Engineer: The target is the chaperone NapD from Alphaproteobacteria: MARELHISSLVVHARPEAADAIRPAMARLPGIEIHGEANGKFVLTLETESEQTIVDHLNTISLLDGVLAATLVFHHVEELTEAE

The starting antibody Fv is: VH: EVQLLESGGGLVQPGGSLRLSCAASGFTFSSFLMSWVRQAPGKGLEWVSSINRRSSRAYYADSVKGRFTISRDNSKNTLYLQMNSLRAEDTAVYYCARFPEPSHLNENLDDVWGQGTTVTVSS VL: QAVLTQPASLSASPGASASLTCTLRSGLNADDVFIYWYQQKPGSPPQYLLRYLFEEFKQQGSGVPSRFSGSKDASANAGILLISGLQSEDEADYYCMIFNFTSVVFGGGTKLTVL

Analyst: Every structure and effect on binding here is computed, not measured.

Engineer: Numbering each chain sequentially, I'm tempted to drop light F101→G from the panel. Would that mean missing a better binder?

Analyst: Yes, keep it; it is predicted to bind better. In CDR-L3, the phenylalanine rests against target L72, whereas glycine only grazes target V73, F74 and H75. Heavy R54 also loses its salt bridge to target E84, so the contacts don't explain the gain. This variant becomes the template.

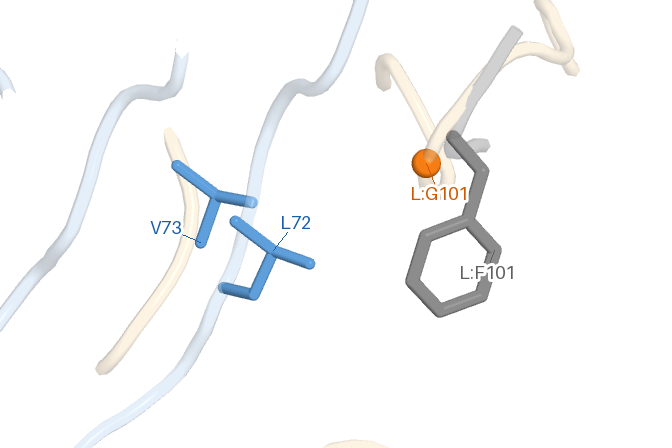
Light F101→G, with the old side chain gray, the new residue orange, and target L72 and V73 blue. Each close-up shows one of several predicted models, with close polar atoms joined by dashes; the text counts only contacts that most of the models share.

Engineer: Could you help me understand how heavy L33→Q affects recognition?

Analyst: Predicted recognition suffers, so the template keeps leucine. This CDR-H1 residue lies against target H76, which glutamine hardly reaches. Heavy L105 also leaves target H35, and light F54 shifts from target V43 to H13. A nonpolar side chain probably fits better against H76.

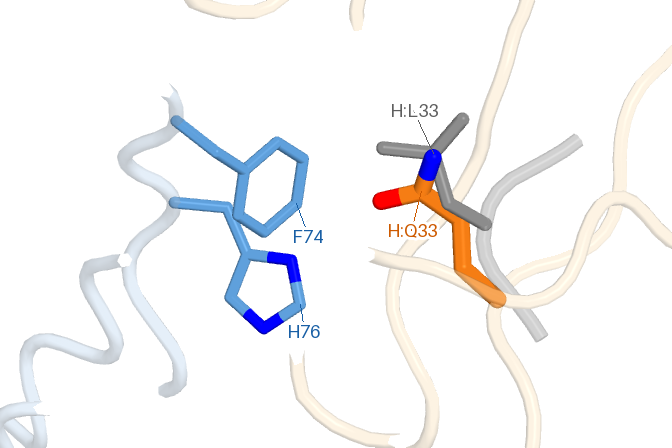
Heavy L33→Q beside target F74 and H76.

Engineer: If the heavy N106→D variant were made, would it lose grip?

Analyst: Yes, its grip is expected to loosen. Either CDR-H3 residue hydrogen-bonds to target H35, but with aspartate, heavy Y59 loses contact with target H76. The added negative charge may be unwelcome near target E33. Asparagine stays.

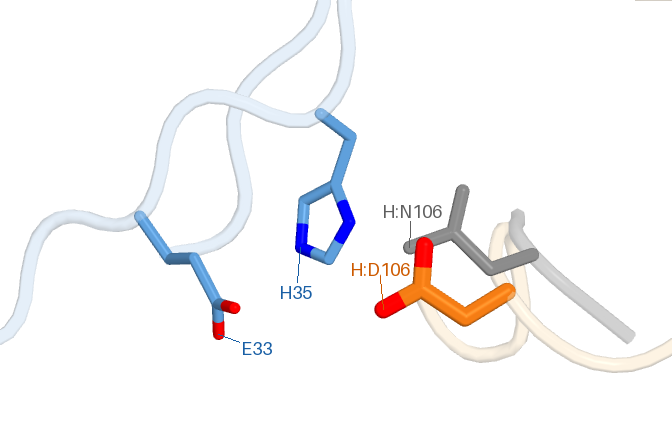
Heavy N106→D with target E33 and H35.

Engineer: Does light F99→T compromise recognition?

Analyst: Yes, modelled recognition is compromised. This CDR-L3 phenylalanine sits against target F74. Threonine keeps that contact and adds a hydrogen bond to the backbone of target V73, which apparently cannot make up for the missing ring.

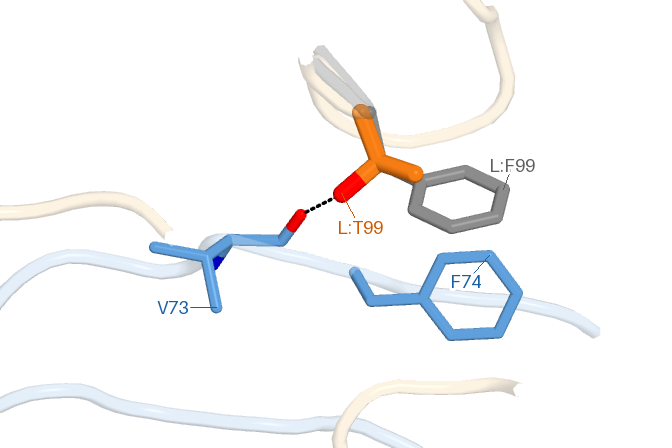
Light F99→T beside target V73 and F74.

Engineer: After the light F99→I mutation, does binding go down?

Analyst: Yes, predicted binding goes down. Isoleucine still meets target F74, but heavy L105 comes away from target H35. Being hydrophobic seems insufficient at this position.

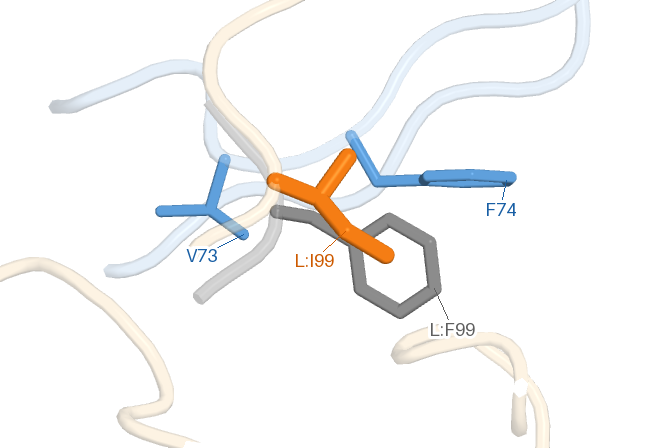
Light F99→I with target V73 and F74.

Engineer: Does light F99→M sacrifice binding strength?

Analyst: Yes, computed strength falls. Methionine also reaches target F74, but heavy Y59, heavy L105 and light F54 lose their contacts with target H76, H35 and V43, respectively. Since all three replacements touch F74 and fare worse, I infer that the rigid aromatic ring matters. The template keeps phenylalanine.

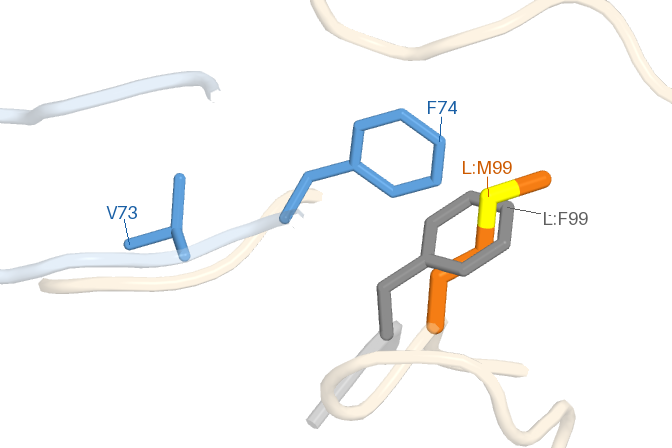
Light F99→M near target V73 and F74.

Engineer: Would I miss a better binder by dropping the variant with heavy N52→T and N106→D plus light D32→A and G101→S?

Analyst: No, it is predicted to bind about the same. In CDR-H2, heavy T52 trades asparagine's hydrogen bond to the target V77 backbone for one to E78, and adds contact with H76. Light S101 makes a backbone hydrogen bond with target H75. However, heavy D106 lets go of target H35, and light A32 touches target T71 without aspartate's hydrogen bond. Gains and losses may cancel, and the template is unchanged.

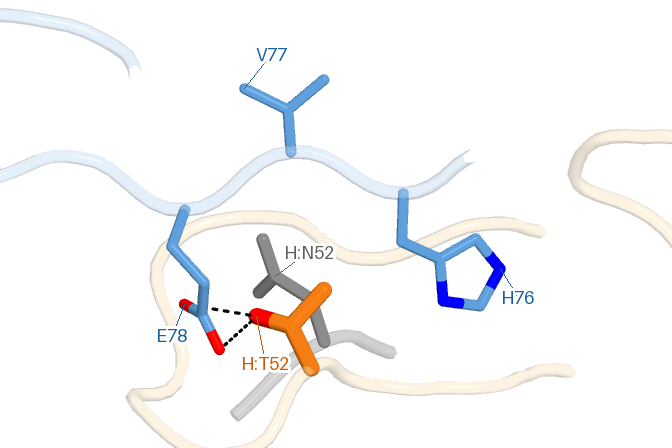
Heavy N52→T with target H76, V77 and E78.

Engineer: I wonder what heavy N52→G does to recognition.

Analyst: Predicted recognition looks essentially the same. Glycine gives up the bond to the target V77 backbone and most contact with E78. Heavy S56 takes over both roles, and heavy R54 regains its salt bridge to target E84, so the loop appears to compensate. The mutation isn't carried forward.

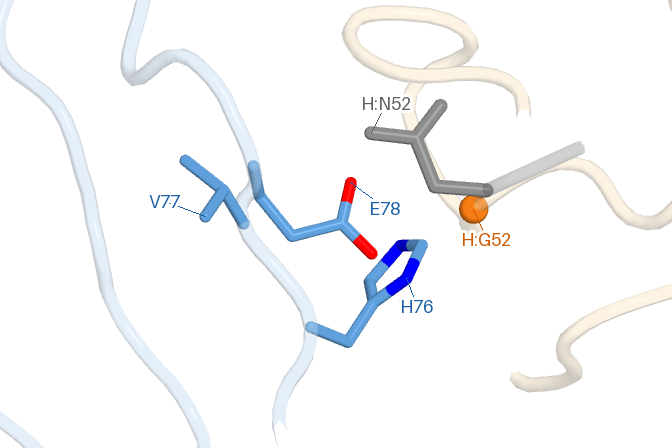
Heavy N52→G beside target H76, V77 and E78.

Engineer: Would a variant with heavy L33→F, N52→T and S56→G plus light V33→Y lose grip?

Analyst: No, its modelled grip tightens, and it becomes the template. Heavy F33 spans target F74 and H76, where leucine covered only H76. In CDR-L1, light Y33 settles against target V73, which valine merely brushed. Heavy T52 again hydrogen-bonds to target E78, while heavy G56 gives up serine's bond to the target E79 backbone. Light E56 gains a hydrogen bond to target N39. The larger rings plausibly cover this target strand better, but no single mutation can take the credit.

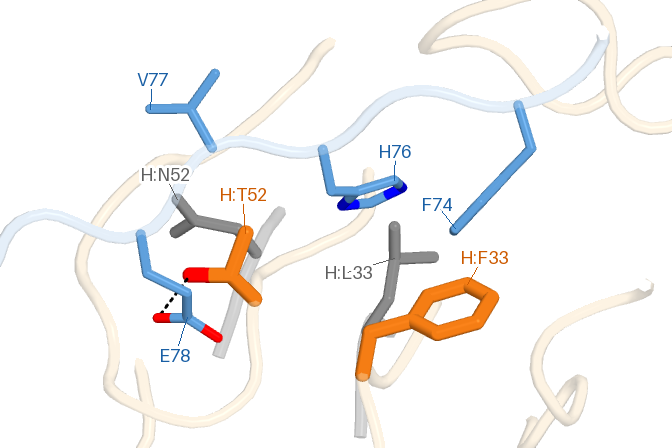
Heavy N52→T and L33→F with target F74, H76, V77 and E78.

Engineer: Does heavy R53→L compromise recognition?

Analyst: No, predicted recognition is about level. This CDR-H2 position hydrogen-bonds to target E78 through its backbone, which leucine also does, perhaps explaining the tolerance. The template retains arginine.

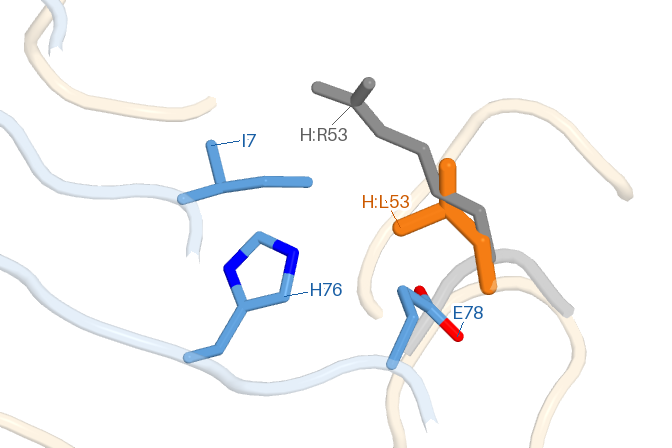
Heavy R53→L with target I7, H76 and E78.

Engineer: After heavy R53→N, S55→A and S103→T plus light Y33→L, does binding go down?

Analyst: Yes, computed binding declines, so none is kept. Heavy N53, heavy A55 and light L33 make much the same contacts as their predecessors. Heavy T103 even gains contact with target I7 and F74 and a backbone hydrogen bond to S9. But heavy F33 leaves target H76, heavy R54 no longer leans on target E78, and light G101 loses a backbone bond that the template makes with target V73. Those losses may outweigh the gains, though the mutation responsible is unclear.

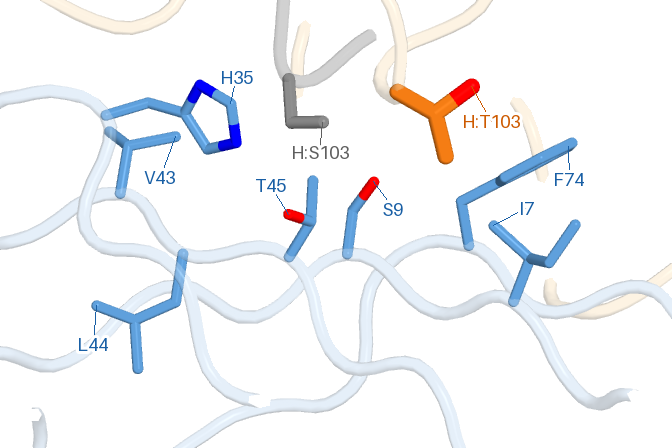
Heavy S103→T among target I7, S9, H35, V43, L44, T45 and F74.

Engineer: Does heavy S103→K sacrifice binding strength?

Analyst: No, predicted strength improves, and lysine joins the template. This CDR-H3 serine only skims target S9, H35 and T45, whereas lysine lies against H35 and T45. No new salt bridge appears, so the benefit probably comes from its reach more than its charge.

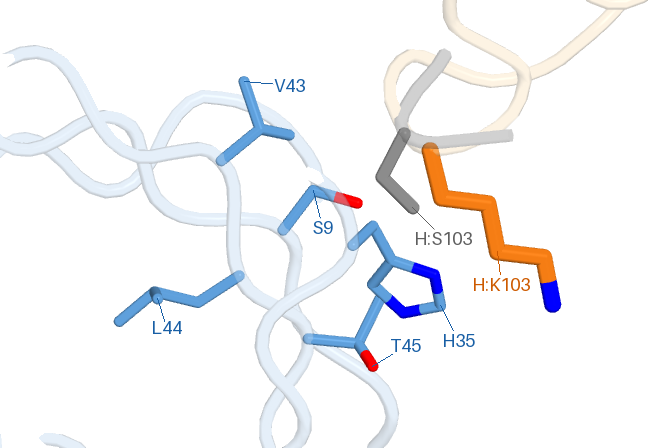
Heavy S103→K with target S9, H35, V43, L44 and T45.

Engineer: I'm tempted to drop heavy Y59→F and E101→R combined with light D32→N and L53→V. Would I miss a better binder?

Analyst: No, drop it; predicted binding declines sharply. In the template, heavy Y59 touches target H76 and hydrogen-bonds to the V77 backbone, and heavy E101 rests on target F74. Light D32 hydrogen-bonds to target H13 and T71, while light L53 grazes target V43. The variant cannot be placed reliably on the target, so its contacts are unknown. Removing the tyrosine hydroxyl and reversing the glutamate's charge are only suspects.

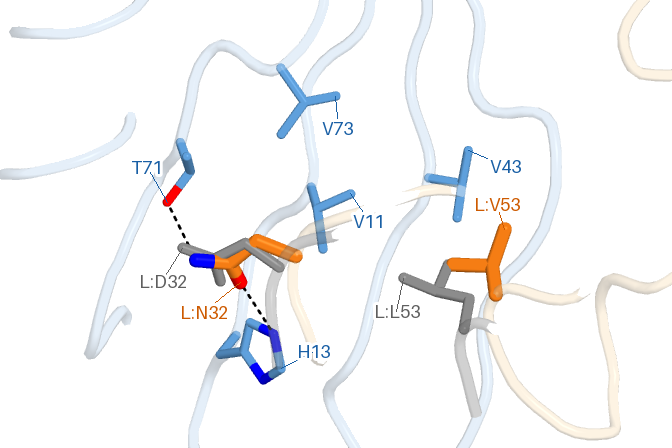
Light D32→N and L53→V with target V11, H13, V43, T71 and V73.

Engineer: How does light N100→Y affect recognition?

Analyst: Modelled recognition looks essentially the same. Both residues make only glancing contact with target V73, so the ring seems to add little to CDR-L3. Light G101 loses its backbone bond to V73 without evident cost. Asparagine stays.

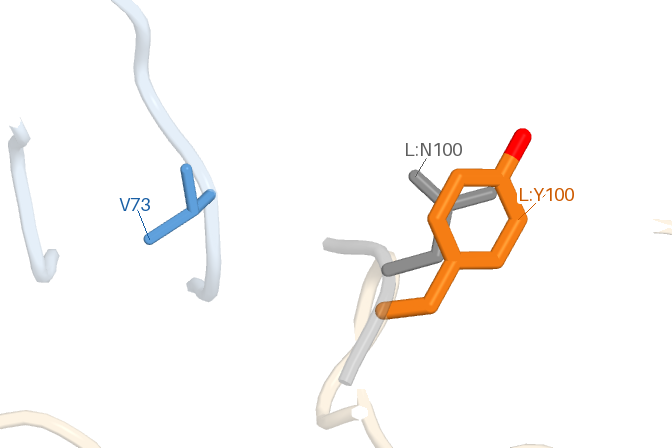
Light N100→Y beside target V73.

Engineer: If a variant carried heavy G56→R, R57→H and K103→L plus light F57→N, would it lose grip?

Analyst: Yes, its predicted grip loosens greatly. Heavy H57 still touches target V77 but lacks arginine's salt bridges to E4 and E79. Heavy R56, like glycine, scarcely reaches target E79. Heavy L103 loses lysine's close fit against target H35 and T45. In CDR-L2, light N57 only brushes target V43, where phenylalanine covered G36, E37 and V43. Heavy T52 also loses its bond to target E78. Lost charge pairing and packing probably both contribute, despite some new contacts elsewhere. The template stands.

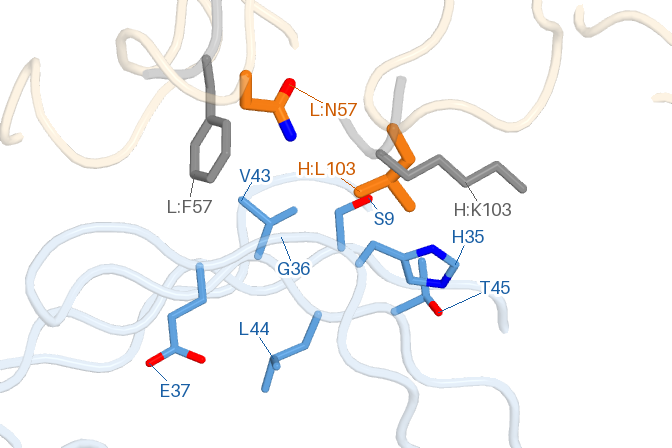
Heavy K103→L and light F57→N with target S9, H35, G36, E37, V43, L44 and T45.

Engineer: Which design comes out best overall?

Analyst: The one with heavy L33→F, N52→T, S56→G and S103→K plus light V33→Y and F101→G. It is predicted to bind far better than the start, with a confidently modelled interface.

Its sequence is: VH: EVQLLESGGGLVQPGGSLRLSCAASGFTFSSFFMSWVRQAPGKGLEWVSSITRRSGRAYYADSVKGRFTISRDNSKNTLYLQMNSLRAEDTAVYYCARFPEPKHLNENLDDVWGQGTTVTVSS VL: QAVLTQPASLSASPGASASLTCTLRSGLNADDYFIYWYQQKPGSPPQYLLRYLFEEFKQQGSGVPSRFSGSKDASANAGILLISGLQSEDEADYYCMIFNGTSVVFGGGTKLTVL

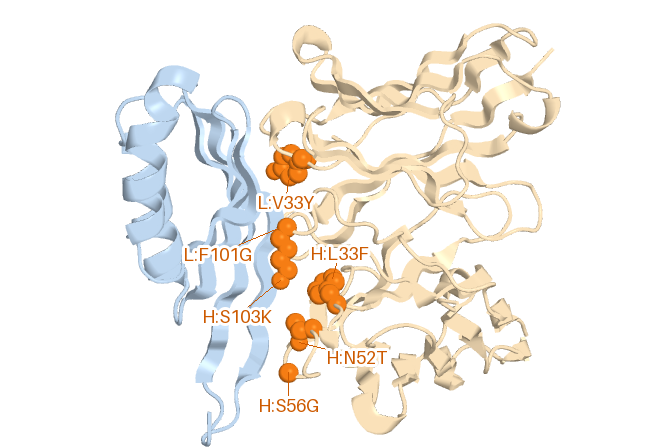
The final complex, with the target pale blue, the binder pale orange, and side chains that differ from the start as orange spheres.

Engineer: What does this target want from a binder?

Analyst: The predictions favor aromatic cover over target V73, F74 and H76. The evidence is clearest for light F99, while heavy F33 and light Y33 are supported as part of a group. They also favor lysine's reach at heavy 103 toward target H35 and T45, and glycine over phenylalanine at light 101, whose backbone pairs with target V73 and H75 in the final design.

Around target E4, E78, E79 and E84, the favored design offers CDR-H2 arginines and a hydrogen-bonding heavy T52, though heavy 52 and 53 tolerate some change. It also retains hydrogen bonds from heavy Y59 and light D32, and the light F57 ring over target V43.

The predictions argue against glutamine at heavy 33, aspartate at heavy 106 and nonaromatic residues at light 99. They also suggest caution with heavy R57, Y59 and E101 and light D32 and F57, although the large losses involving them come only from combined mutations.